Side chains at the interface of a nanobody and a response regulator

The surface covered by the binder comprised a loop of the target, the exposed edge of the strand that follows it, and a helix near the C-terminus. The target was a response regulator, or possibly one domain of it, from an unclassified Novosphingobium, and the binder was a nanobody (VHH). All structures and binding outcomes described here were computed, and none was measured.

Target sequence: MLVVEDSILVAMAIEDALIDRGMDVAVATTLTAATSLVAQRAPRAALLDLQLPDGNTLDLARQLYDQGCAVAFSSAFDAEAVPPSHAFAAQFQKPASPDLLCDWVVASLTKV

Starting nanobody: EVQLVESGGGLVQAGGSLRLSCVASGIIDMDNYLAWYRQPPGNERDWVATIFLGLPQYADSVKGRFTVSRDNAKNTLYLQMNSLEPEDTATYYCWDQFNQIWGQGTLVTVSS

Predicted structure:
């Protein structure tokens, strides 16, 4: 599964929680790095920071969803940053606990 | 297949209240990611509220006035709308993110 988060401390906290749940985790801190990781290996689930230093994750999220990936955004206040076209994804307002995000990942991967 | 049916819409005076219901025809797990969206006349569908694992999130425009809740025994998602304003006029939809299913919508009209 993929974690895309520009804060390395936040990304590592989420990664640690997912690893404790028995998941294989890839982490990216930029849109460019995330795009590379997705090209190498299609994840089953992704937690995406909505805004990254080098762009937003909206197009990446659509690509992942079209590939059958479960997608969630992590956004600042004003959930209006996630457009209606991306209602397919879950959204979580920051700060969201790593355990809550992991619960969403586990639930998404077991609900098919 | 899960199907969602909204009800409780209607015409109400500004300052009034309505409670919307969304009943699922299948089993909705307690850990589902459920949301309310609304589509004002001539506009795009906008996010209103989300509930996941009993934790609600609200759009700023409705915070303090609307309450999302869930009754697992009745397979029902609720939206309590208080202090209604004409700007709340819209068709309201429930959304099940895990199943990627929309309800058919219920119309709420708030008169001045």

Residues are numbered sequentially along each chain, without an antibody numbering scheme. Every replacement was made in the binder, and each mutant was built from the best design so far and compared with it.

1. F52L changed a CDR2 phenylalanine that lay against the target's Phe92, Leu100, Asp103 and Trp104. Predicted affinity after this replacement fell sharply, and the mutant could not be placed reliably on the target. Leucine is hydrophobic too, but it probably could not fill this largely nonpolar patch as a flat ring did.

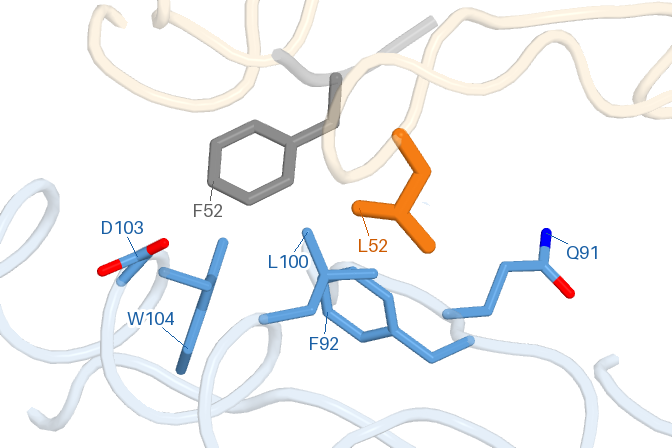
F52L beside target Phe92, Leu100, Asp103 and Trp104, with the old side chain gray, the new one orange and the target's residues blue. The close-ups each come from a single predicted structure, whose polar contacts are dashed; the description keeps to bonds found in a majority of the models.

2. D29L, in CDR1, replaced an aspartate that formed a salt bridge with the target's Lys111. It took predicted binding far below that of the starting design, and no dependable model of the complex emerged. Leucine cannot pair with a charge, but the contacts alone did not establish that as the cause.

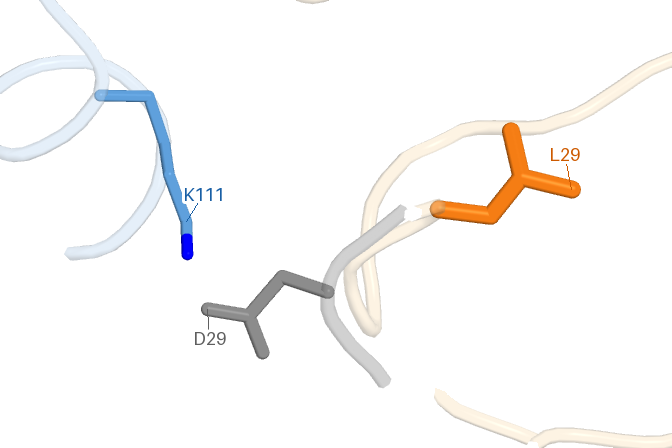
D29L beside target Lys111.

3. F52Y altered the same CDR2 ring, while Q100I removed a CDR3 glutamine that touched the target's Tyr65 and Phe88, hydrogen bonding to the former and to the backbone of the latter. In terms of predicted binding, the pair was a large step backward, and the binder's position became uncertain. A poorly accommodated hydroxyl or the lost hydrogen bonds could have been responsible.

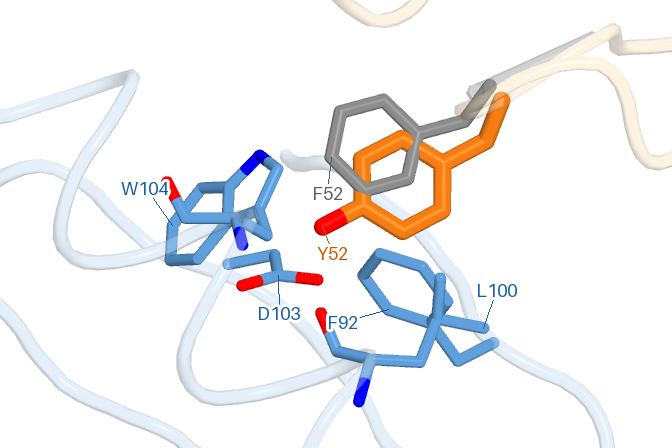
F52Y among target Phe92, Leu100, Asp103 and Trp104.

4. L55F enlarged a CDR2 leucine resting on the target's Leu100, and F98Y added a hydroxyl to a CDR3 ring lying on the target's Trp104, Ala107 and Lys111. Against the starting design, this mutant was computed to be worse, with no trustworthy binding geometry. Both side chains grew, so crowding at either site was plausible.

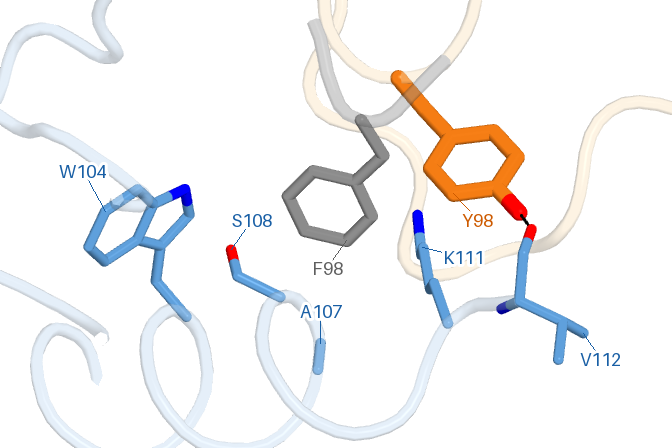
F98Y near target Trp104, Ala107, Ser108 and Lys111.

5. D31N, Q97L and F98L came together. Asp31 in CDR1 touched the target's Ala107 and paired with its Lys111. Gln97 in CDR3 hydrogen bonded to the target's Phe88 backbone and Trp104 and contacted Ala89 and Ala90, while Phe98 covered the helix. Expected affinity was greatly reduced, and the model settled on no clear arrangement. A charge, a hydrogen-bonding amide and a ring had all gone, so none could be singled out.

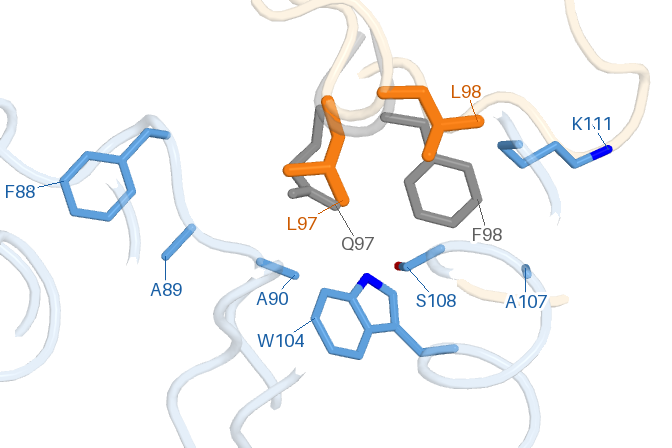
Q97L and F98L near target Phe88, Ala90, Trp104 and Lys111.

6. P56L changed a CDR2 proline with no stable target contact, and Q97N shortened the glutamine that bridged the target's Phe88 and Trp104. These replacements left predicted binding about level, and the starting design was retained. Asn97 kept both hydrogen bonds and the contact with Ala90, though not Ala89, suggesting that the amide mattered more than its reach. Leu56 made no lasting contact, while the binder's Leu53, Leu55 and Gln57 newly touched the target's Leu100, Phe92 and Gln93, respectively.

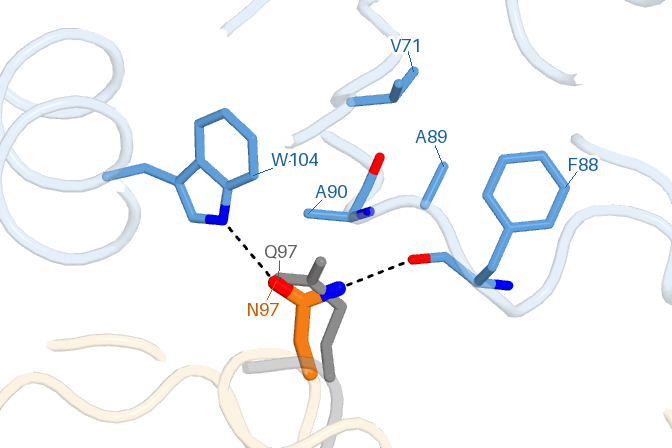
Q97N beside target Phe88, Ala89, Ala90 and Trp104.

7. L55H put histidine in place of the CDR2 leucine on the target's Leu100. In terms of modelled binding, it was an improvement, and this mutant became the best design so far. His55 touched the same residue, so the contacts did not explain the gain. A small polar ring may have suited the edge of the hydrophobic patch.

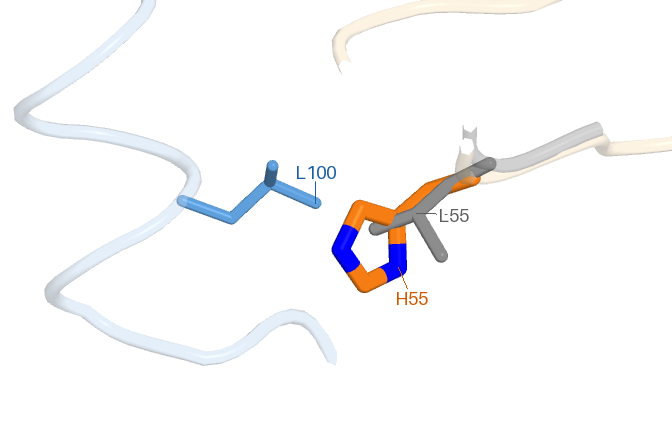
L55H beside target Leu100.

8. Y33K, A59K and F98L spanned all three CDRs. Tyr33 in CDR1 lay on the target's Ala90 and Phe92 and hydrogen bonded to the Gln91 backbone. Ala59 in CDR2 only grazed the target's Glu80, and Phe98 now reached its Ser108 as well. The prediction came out far worse than for the best design so far, without a credible docked structure. Losing two rings probably stripped away packing, though the added charges could also have contributed.

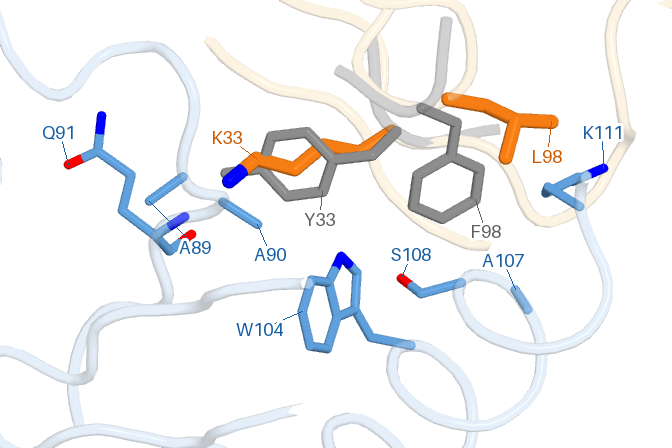
F98L and Y33K near target Ala90, Gln91, Trp104 and Ala107.

9. Y33R, F52I and F98L replaced three rings that together covered the target from Ala90 and Phe92 on the strand to Trp104 and Ala107 on the helix. Computed affinity dropped steeply, and the binder's placement was unresolved. An arginine and two branched side chains presumably could not rebuild that broad nonpolar contact.

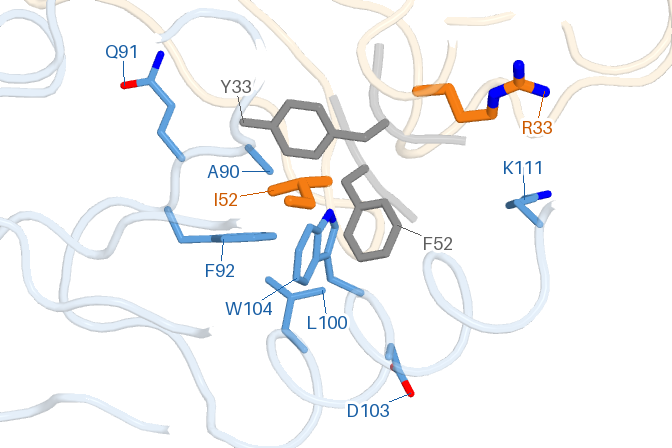
F52I and Y33R near target Ala90, Phe92, Leu100 and Trp104.

10. W95M changed a CDR3 tryptophan that sat against the target's Ala87 and hydrogen bonded to its backbone. This replacement sent predicted binding far down and left no reliable complex. Methionine has neither the broad ring nor its NH donor, and the target's loop likely needed one or both.

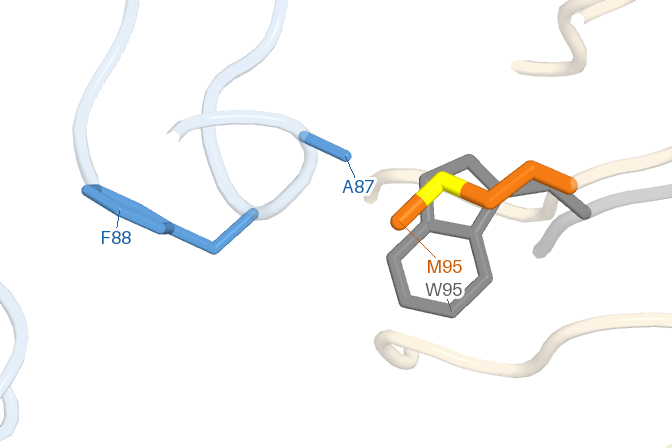
W95M beside target Ala87 and Phe88.

11. F52P removed the ring on the target's hydrophobic patch, Y58F changed a CDR2 residue joined to the target's Gln93 by a backbone hydrogen bond, and Q97H replaced the amide between the target's Phe88 and Trp104. For expected binding, this was a major setback, with the orientation left in doubt. Given mutant 1, losing Phe52 may have been sufficient, although it was not isolated here.

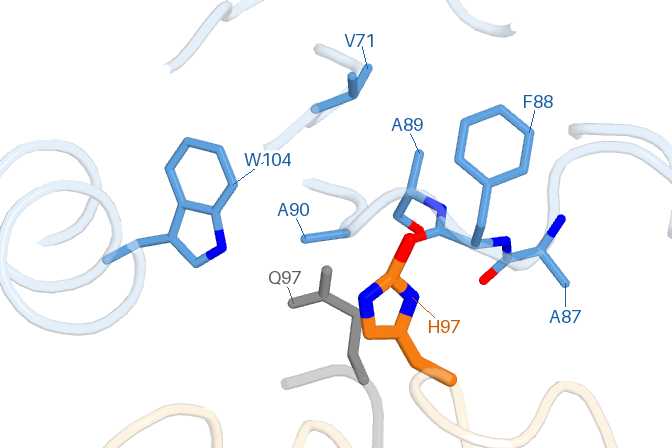
Q97H near target Phe88, Ala89, Ala90 and Trp104.

12. D29I and M30E changed neighbors in CDR1, where Asp29 paired with the target's Lys111 and Met30 had no persistent contact. The mutant was predicted to be better than the best design so far, and both replacements were carried forward. Neither new residue held a steady contact. The binder also lost the Asp31 salt bridge to Lys111, the Tyr58 bond to Gln93 and the Phe98 contact with Ser108, so the contacts did not explain the gain. The Asp29 salt bridge was evidently dispensable here, which cautioned against blaming mutant 2 on its loss alone.

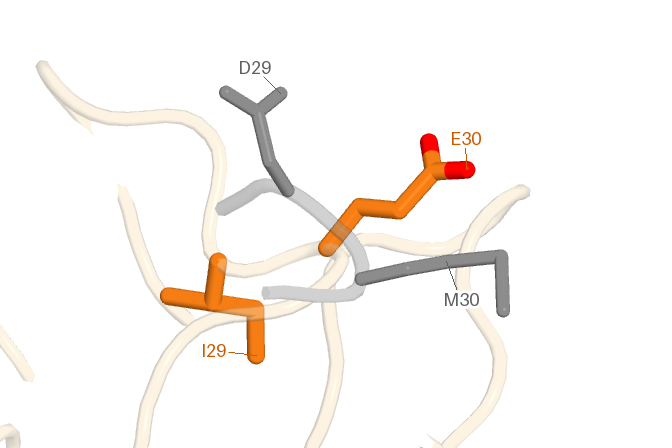
D29I and M30E, with no target residue close enough to be drawn.

13. N32D changed a CDR1 asparagine hydrogen bonded to the target's Lys111, L53R a CDR2 leucine against its Asp103, and F98M the ring on its helix. Predicted affinity improved, and all three were kept. Asp32 formed a salt bridge with Lys111, and Arg53 formed one with Asp103 while also touching Leu100. Met98 preserved the contacts with Trp104, Ala107 and Lys111. Complementary charges at the rim were a likely reason, though no replacement was tested alone.

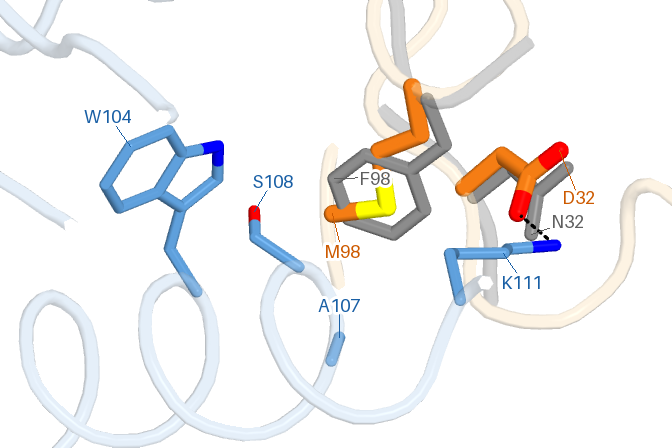
F98M and N32D near target Trp104, Ala107 and Lys111.

14. D32P removed the new partner of the target's Lys111, F52I the ring on its hydrophobic patch, and A59L an alanine now resting on its Glu80. Together they pushed modelled binding far below the best design so far, and no convincing fit was found. Lost packing, a lost salt bridge, a stiffened loop or crowding near Glu80 could each have contributed.

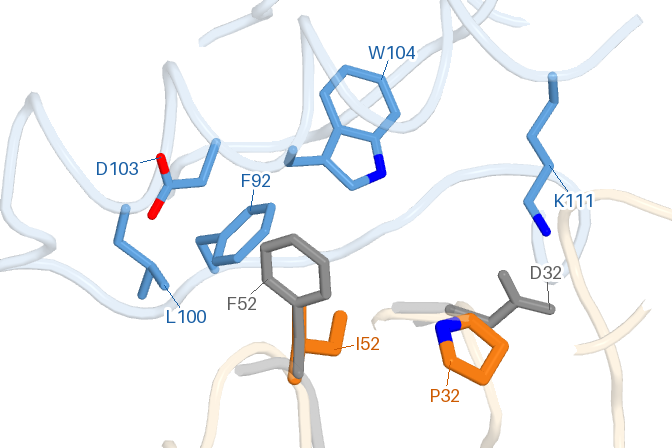
F52I and D32P near target Phe92, Leu100, Trp104 and Lys111.

15. F52H and W95R replaced the rings on the target's Phe92–Trp104 patch and on its Ala87. In terms of computed binding, this was a large loss, and the complex was poorly defined. Both new side chains were more polar, which probably suited these nonpolar contacts badly, and each site had already proved sensitive alone.

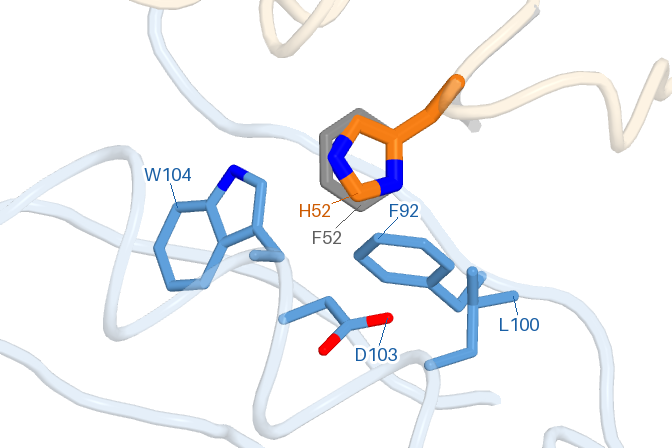
F52H among target Phe92, Leu100, Asp103 and Trp104.

16. Y33K by itself replaced the tyrosine that lay on the target's Ala90, Phe92 and Trp104 and bonded to the Gln91 backbone. The calculation put this mutant far behind the best design so far and could not position it with confidence. A flexible, charged lysine was probably a poor substitute on this nonpolar surface, which could also have accounted for mutant 8.

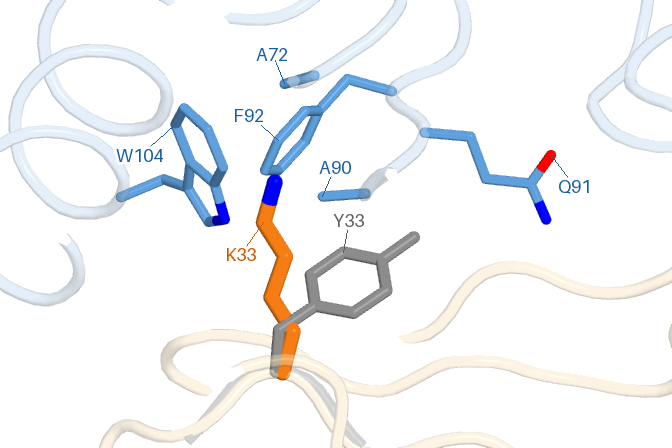
Y33K near target Ala90, Gln91, Phe92 and Trp104.

17. F52M exchanged the CDR2 ring on the target's hydrophobic patch for a flexible chain, and Y58G removed the side chain of a residue that just brushed the target's Gln93. Predicted affinity was much reduced, with no well-supported binding mode. Methionine may not have matched the ring's shape, and glycine may have loosened CDR2.

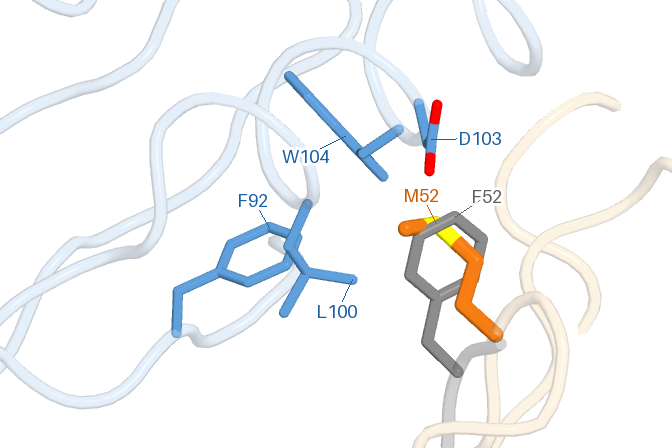
F52M among target Phe92, Leu100, Asp103 and Trp104.

The best design overall was mutant 13, carrying D29I, M30E, N32D, L53R, L55H and F98M. It was predicted to bind far better than the starting nanobody, although confidence in its modelled interface was only moderate.

Final sequence: EVQLVESGGGLVQAGGSLRLSCVASGIIIEDDYLAWYRQPPGNERDWVATIFRGHPQYADSVKGRFTVSRDNAKNTLYLQMNSLEPEDTATYYCWDQMNQIWGQGTLVTVSS

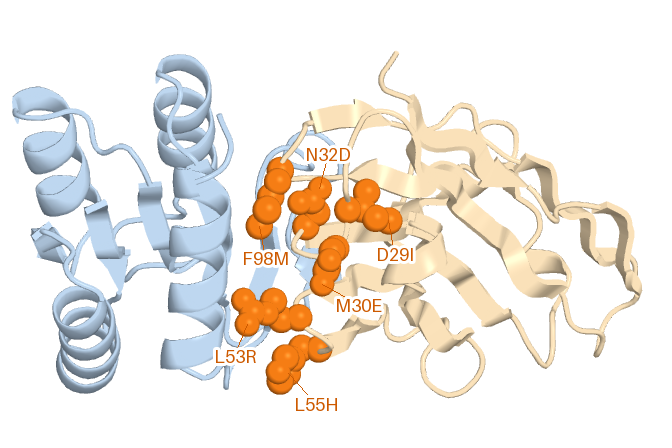
The final complex, with the target pale blue, the binder pale orange and the side chains that differ from the start shown as orange spheres.

The predictions favored an aromatic center for this target: binder Phe52 on the patch formed by Phe92, Leu100 and Trp104, Tyr33 along the strand, and Trp95 on Ala87. Each suffered a large predicted loss from a single replacement. Around these, they favored hydrogen bonds to the target's exposed backbone, from binder Gln57, Gln100 and an amide at position 97, where asparagine served about as well as glutamine in its one test.

At the rim, they favored histidine at binder position 55 and, as a group, an acid at 32 facing the target's Lys111, arginine at 53 facing its Asp103, and methionine at 98 on the helix. Ile29 and Glu30 were favored as a pair, without a structural explanation. The predictions argued against replacing Phe52, putting positive charge at 33, shrinking Trp95 or using leucine at 29. Leucine at 98 also appeared only in much poorer mutants, but always alongside other replacements, so its own effect remained unknown.